# Mutating a nanobody against a cupin family protein

The target is a quercetin dioxygenase-like cupin family protein from Deinococcaceae: MRVDRLFDSVHLEPGPGFRVRPFSGEHSTALHFHLEAGAVAAEHAHPHEQLTVILRGELEYVLEGETRVLRAGDAVFVPGNARHGGRALSEVEALEFFTPVREDLMQKLAVAEAVSSSAESSLH

The starting binder is a nanobody, numbered sequentially along its chain: QVQLQESGGGLVQPGGSLRLSCAASGDISRINQFGWYRQAPGHQRELVAVKFNDGFILYTESVKGRFTISRDNARKMVYLQMNSLKPEDTAVYYCNAVRYIGRPLTGGKYEYWGQGTQVTVSS

Structure prediction before any mutation:
Amino acid sequence: MRVDRLFDSVHLEPGPGFRVRPFSGEHSTALHFHLEAGAVAAEHAHPHEQLTVILRGELEYVLEGETRVLRAGDAVFVPGNARHGGRALSEVEALEFFTPVREDLMQKLAVAEAVSSSAESSLH
Amino acid sequence: QVQLQESGGGLVQPGGSLRLSCAASGDISRINQFGWYRQAPGHQRELVAVKFNDGFILYTESVKGRFTISRDNARKMVYLQMNSLKPEDTAVYYCNAVRYIGRPLTGGKYEYWGQGTQVTVSS
């Protein structure tokens, strides 16, 4: 059994007030996503398809130029390579799911965790 | 093949600033990340800063807000601006580049290191 404290462990900071932590299986990545009120998740795209589920707060969300406010219990599907981003209207917490694995994020997390510990680790 | 050469180290008083430079030669088009590491006598080499090719940046906590990593792709230069220097920052600073082979987590990698430049912050 492989267990991670997804919400409470070291997070990556892609931008001010924006924190994420990935956890991956063989084919997918789960991501804890947190925005401080007013923080921005900059618009970007990736080949991975994405499901975003809002746990709390209000997120002004943009997907391929369409804007909506998402709230707790809302889910959105982001197709591969679709441009998406958001602005927190309040503090926001969400889970995101990707397929295939977000290896780019896992690589960054491995570096971030090595910085937080005295033990050396190898990357493959 | 990539070669890295650091410059800009020296002796500085606490509170001072230095800018380290790293000249990269060879084909850097496949490099996934550049970084700065440091090693003080009797200590393990530790990461100071890493900049990924997509612009994402990581700093070790003790330098956050004081050091800035940057990159000039046209000149094949990587920089570390070090402000508000402390005696604890005294170390040999190394430039690092990493190229991942295949998938980032399952493939191998090539690491390239410079020879190091001494930074001494004396009180």

All structures and effects on binding described here are computed, not measured.

1. F52L likely makes the nanobody a looser binder than the starting design, which is the current lead. Phe52, in CDR2, rests against the target's helical residues Gln107, Lys108 and Val111, and the mutant has no reliable pose. Leucine is also hydrophobic, but probably cannot cover this surface as a broad, flat ring does.

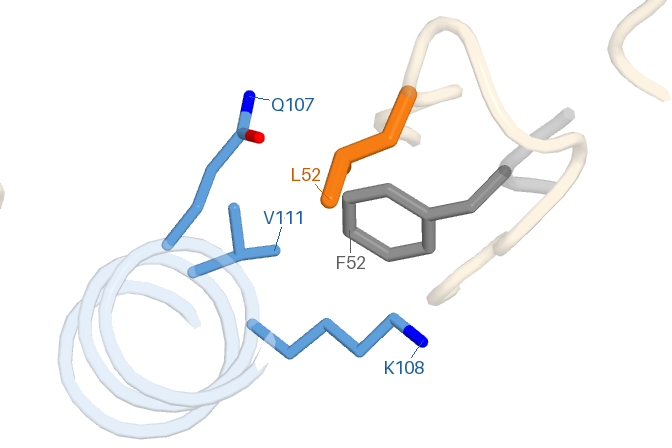
F52L beside target Gln107, Lys108 and Val111, with the old side chain gray, the new one orange and target residues blue. In every panel, a dashed line is a polar contact in that particular model; the text counts only contacts that most of the models share.

2. With F56S+R103E, the binder is predicted to grip far more loosely than the current lead, and its placement becomes uncertain. Phe56 in CDR2 lies against target Leu12, Glu13, Pro14 and Lys108, while Arg103 in CDR3 forms a salt bridge with target Glu103. Serine removes the ring and glutamate turns attraction into likely repulsion, so either could be responsible.

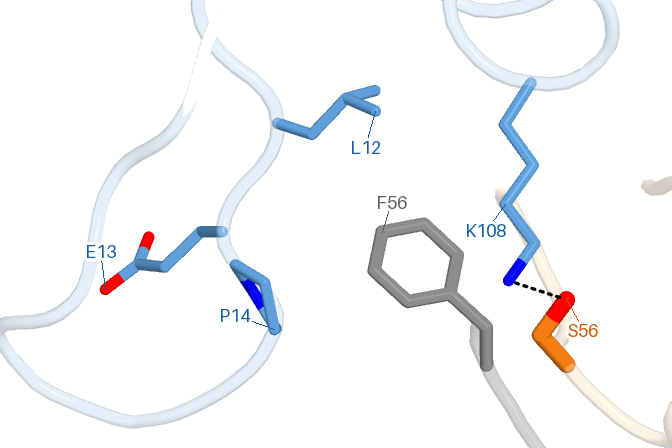
F56S with target Leu12, Glu13, Pro14 and Lys108.

3. For F52M+Y100F, the predicted binding outlook is strongly negative. No dependable pose emerges. Methionine replaces the ring at 52 with a flexible chain, and phenylalanine lacks the hydroxyl of CDR3's Tyr100, a residue that touches and hydrogen-bonds to target Gln107. Their separate costs are unknown.

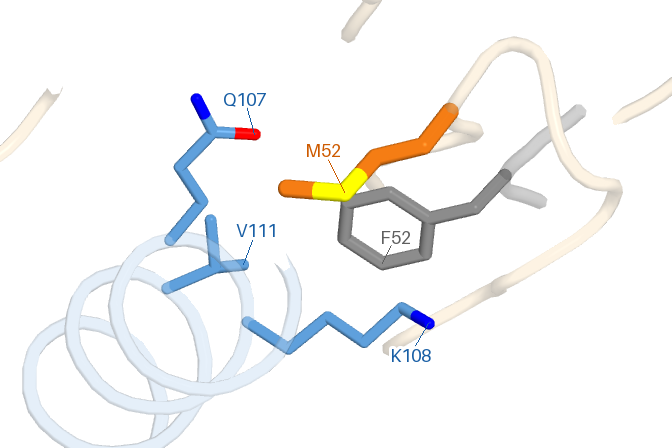
F52M with target Gln107, Lys108 and Val111.

4. Predicted binding goes down with L58Q+Y100H. Leu58 in CDR2 covers target Val111 and Ala112, a nonpolar patch that should suit glutamine poorly, and histidine offers target Gln107 a smaller ring than tyrosine does. The mutant cannot be placed with confidence, and neither mutation can be singled out.

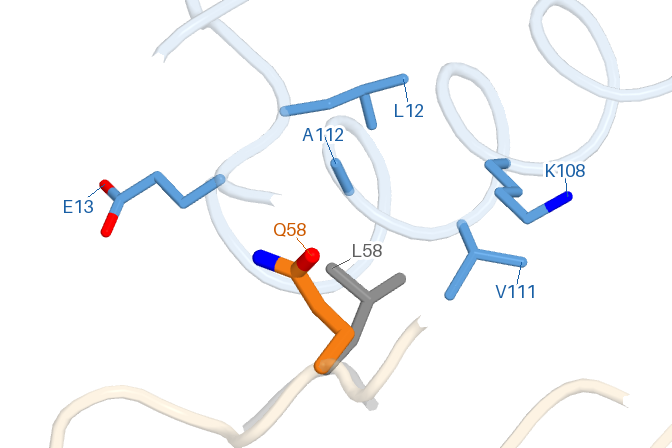
L58Q with target Leu12, Glu13, Lys108, Val111 and Ala112.

5. L105M gives about the same predicted affinity as the current lead. Leu105 in CDR3 touches target Met106. Methionine keeps that contact and also reaches target Glu103 as the pose shifts, but the extra reach brings no evident benefit, and the mutation is not kept.

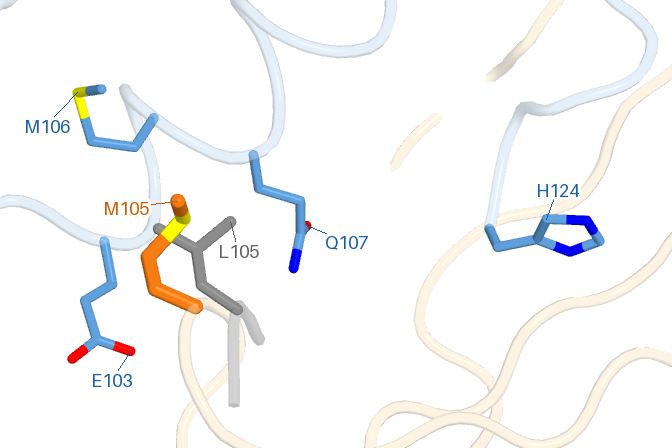
L105M with target Glu103, Met106, Gln107 and His124.

6. T106S is expected to leave binding essentially unchanged. Neither threonine nor serine at this CDR3 position makes a lasting contact with the target. The pose shifts and the binder's Tyr100 loses its hydrogen bond to target Gln107, which suggests that this bond contributes little. Threonine stays.

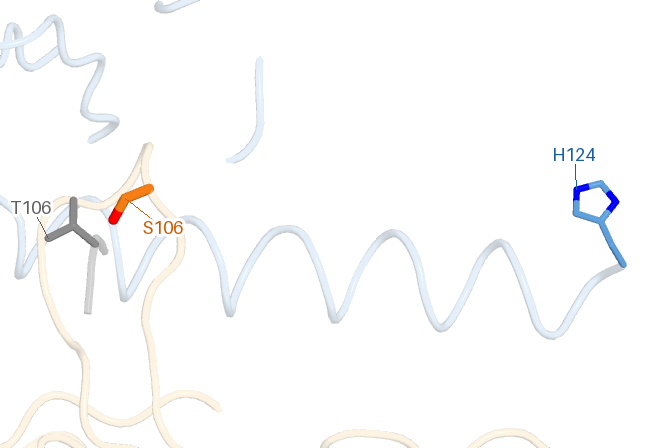
T106S with target His124.

7. F52A likely makes a far looser binder. Alanine removes the ring that meets target Gln107, Lys108 and Val111, and no convincing pose remains. Since alanine alone costs more than leucine alone, hydrophobic bulk appears to matter here, with phenylalanine supplying it best.

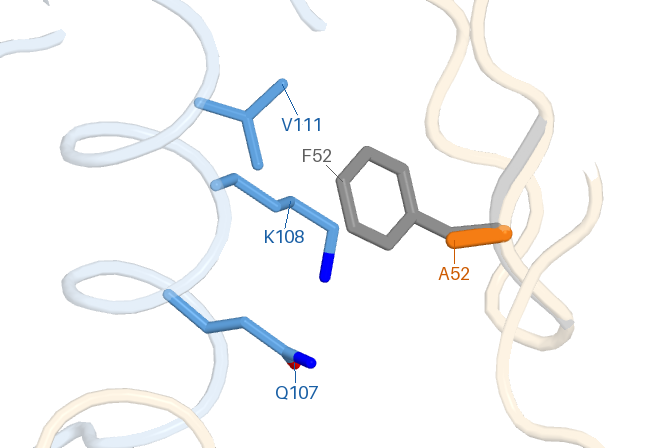
F52A, laid onto the earlier design's pose, with target Gln107, Lys108 and Val111.

8. With G108D, the binder should grip about as tightly as the current lead, according to the prediction. This CDR3 position has no steady target contact as either glycine or aspartate, so the new charge finds no partner. The bond from Tyr100 to target Gln107 again disappears without apparent cost. Glycine is retained.

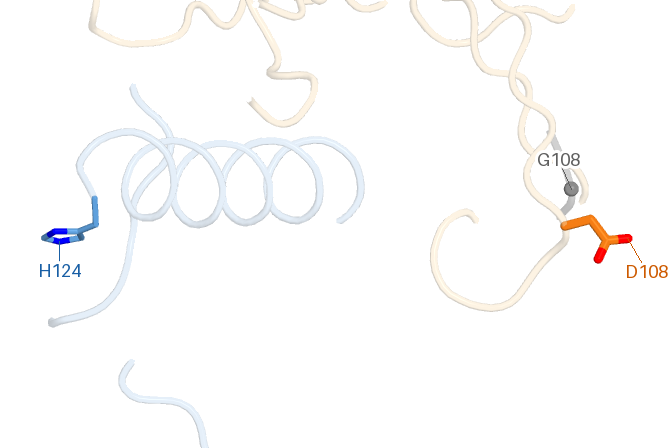
G108D with target His124.

9. The predicted outlook for L105V is neutral. The shorter valine gives up leucine's contact with target Met106, and Tyr100 once more loses its hydrogen bond. Position 105 thus seems to bear little load, and the current lead stands.

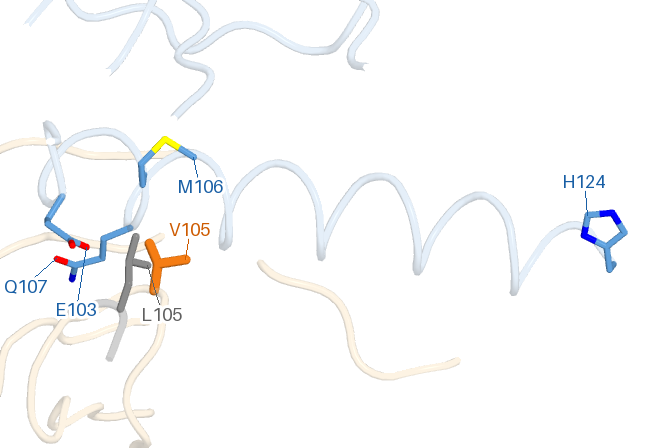
L105V with target Glu103, Met106, Gln107 and His124.

10. Predicted binding goes up with F56Y, and this mutant becomes the current lead. Tyrosine keeps the ring against target Leu12 and Lys108, loses contact with Pro14, and hydrogen-bonds to the backbone of Glu13. Its hydroxyl plausibly anchors the ring to this target loop, where backbone groups are available as partners. The pose shifts, bringing the binder's Val50 onto target Val111. The gain comes even though Tyr100 loses its hydrogen bond and Arg103 loses its contact and salt bridge with target Glu103.

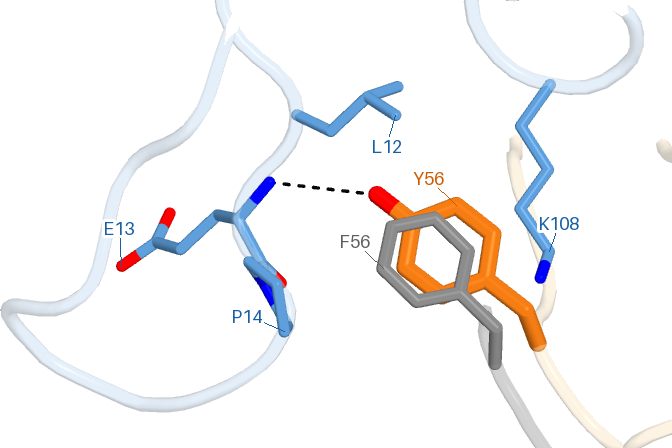
F56Y with target Leu12, Glu13, Pro14 and Lys108.

11. Y56T+Y100K brings a large loss of predicted affinity. Threonine is probably too short to span target Leu12, Glu13 and Lys108 as Tyr56 does, and lysine replaces the ring on target Gln107 with a flexible, charged chain. The mutant has no trustworthy pose, and the loss cannot be divided between the two mutations.

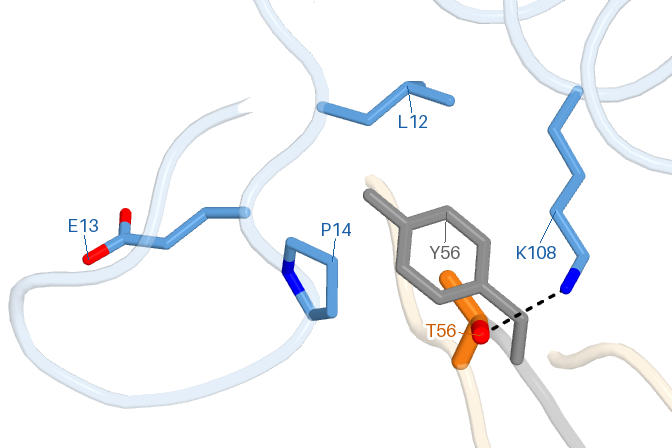
Y56T with target Leu12, Glu13, Pro14 and Lys108.

12. Q33L+Y56D is expected to weaken binding greatly. Position 33 in CDR1 only grazes target Val111, before and after. In a shifted pose, Asp56 forms a salt bridge with target Lys108 but abandons Leu12 and the Glu13 backbone. A charge pair seems a poor substitute for the ring, although Q33L may share the blame.

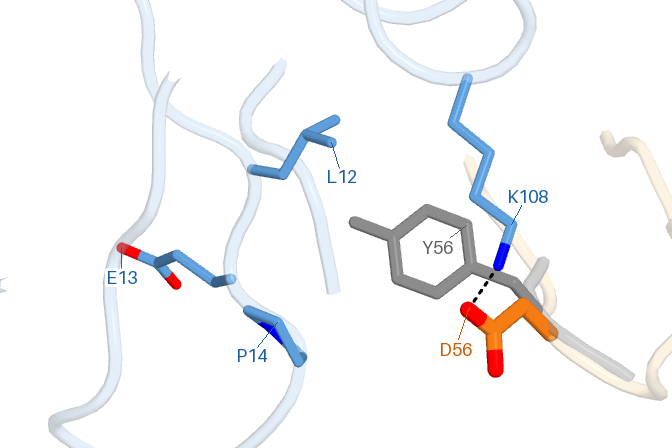
Y56D with target Leu12, Glu13, Pro14 and Lys108.

13. F52H+L105G likely gives a much looser binder than the current lead. The smaller, more polar His52 still meets target Lys108 and Val111 but loses Gln107. Glycine forfeits the contact that Leu105 now makes with target Gly25, while the binder's Arg103 picks up Glu26. Earlier mutants point toward position 52, but glycine could also make CDR3 too flexible.

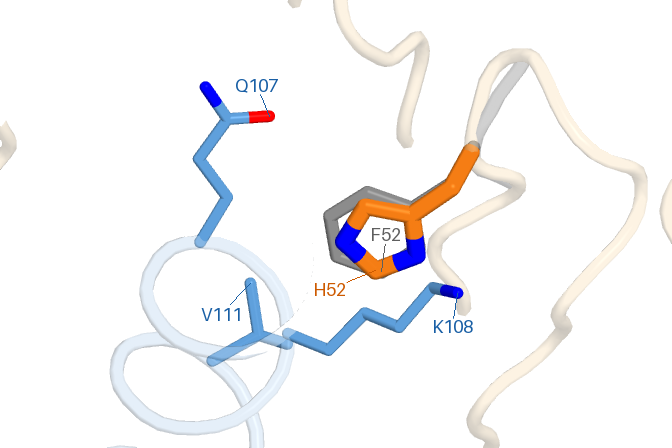
F52H with target Gln107, Lys108 and Val111.

14. When L105V is made in the Tyr56 background, the binder is predicted to grip about as tightly as the current lead. Valine leaves target Gly25 and just brushes Met106, while the neighboring Pro104 gains contact with target Gln107. The position again tolerates a smaller side chain, and leucine stays.

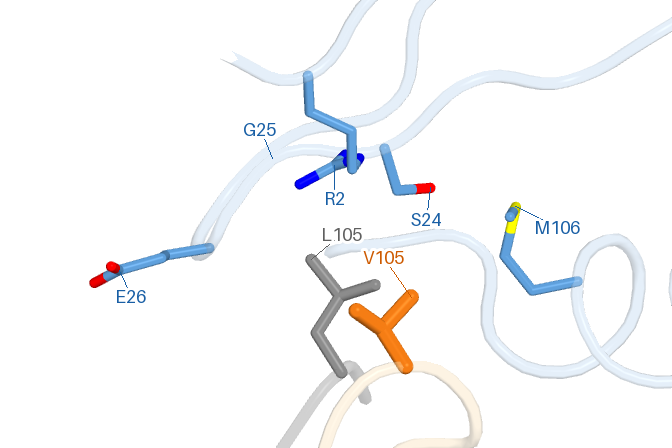
L105V with target Arg2, Ser24, Gly25, Glu26 and Met106.

15. For I57K+P104V, the predicted outlook is strongly positive, and both mutations enter the current lead. Position 57 in CDR2 makes no steady target contact as isoleucine or lysine. In CDR3, Pro104 touches target Val101 and Glu103, whereas Val104 lies against Met106 and Gln107 and makes a backbone hydrogen bond to Glu103. Proline has no backbone NH, so replacing it may supply a donor and let the loop settle differently.

Elsewhere, the binder's Asn32 meets target Gln107, and Arg103 reaches target Glu26 and hydrogen-bonds to the Gly25 backbone. The binder's Asp54 also no longer sits close to the like-charged target Asp104. The contacts suggest a role for P104V, but neither mutation is tested alone.

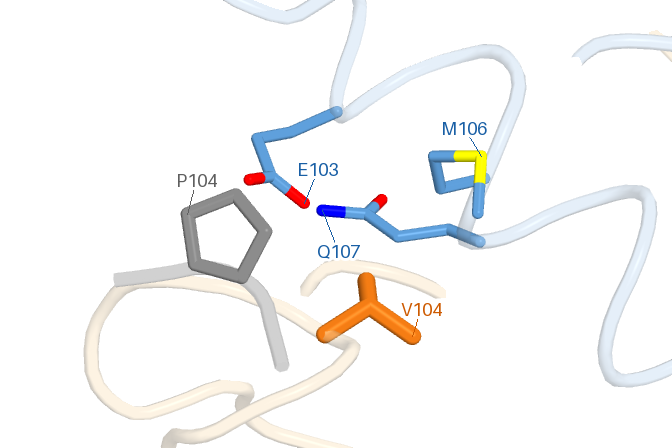
P104V, with the old binder laid onto the new pose, beside target Glu103, Met106 and Gln107.

16. Predicted binding goes down with Y56Q, so tyrosine stays. Glutamine touches and hydrogen-bonds to target Lys108 but loses Leu12 and Glu13. The binder's Asn32 trades its packing on target Gln107 for a backbone hydrogen bond, and Gln33 also bonds to Gln107. These polar gains apparently cannot replace a ring that bridges the target's loop and helix.

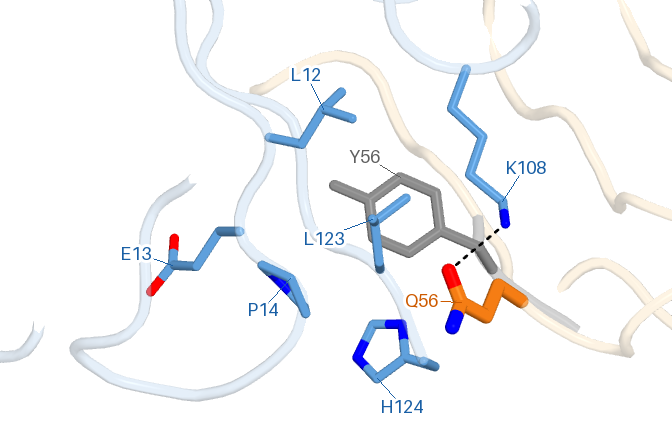
Y56Q with target Leu12, Glu13, Pro14, Lys108, Leu123 and His124.

The best design is F56Y+I57K+P104V, which has a confidently modelled interface and is predicted to bind far better than the starting nanobody: QVQLQESGGGLVQPGGSLRLSCAASGDISRINQFGWYRQAPGHQRELVAVKFNDGYKLYTESVKGRFTISRDNARKMVYLQMNSLKPEDTAVYYCNAVRYIGRVLTGGKYEYWGQGTQVTVSS

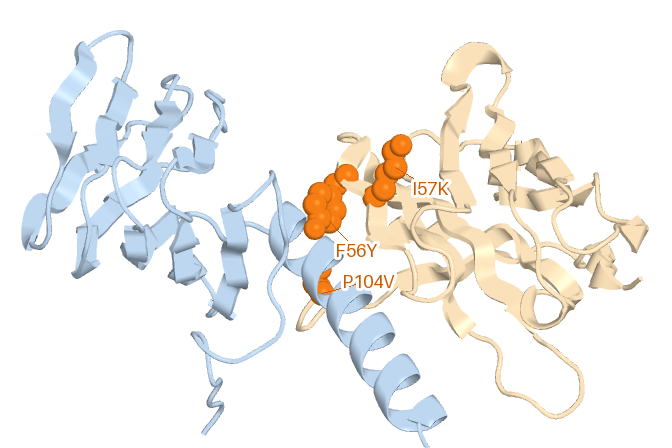
The final complex, with the target pale blue, the binder pale orange and side chains that differ from the start as orange spheres.

The predictions favor a binder that covers the target's helical face with aromatic and nonpolar side chains. Phe52 lies across target Gln107, Lys108 and Val111, and Tyr56 links Lys108 to Leu12 and the Glu13 backbone. Val50, Leu58 and framework Leu47 cover target Val111, Ala112 and Val115, while Asp54 pairs with Lys108. Asn32 and Tyr100 rest on target Gln107, although Tyr100's hydrogen bond appears dispensable.

In CDR3, the favored arrangement has Val104 against target Met106 and Gln107, its backbone bonded to Glu103. Arg103 forms a salt bridge with that same glutamate and also reaches the target's Gly25 and Glu26. Val104 is supported only in combination with Lys57. Binder positions 105, 106 and 108 tolerate the single mutations tried, without benefit.

The predictions argue most clearly against giving up the rings at binder positions 52 and 56, even in exchange for new polar contacts. Polar replacement of Leu58, replacement of Tyr100 and charge reversal at Arg103 also look unpromising, though each appears only in double mutants.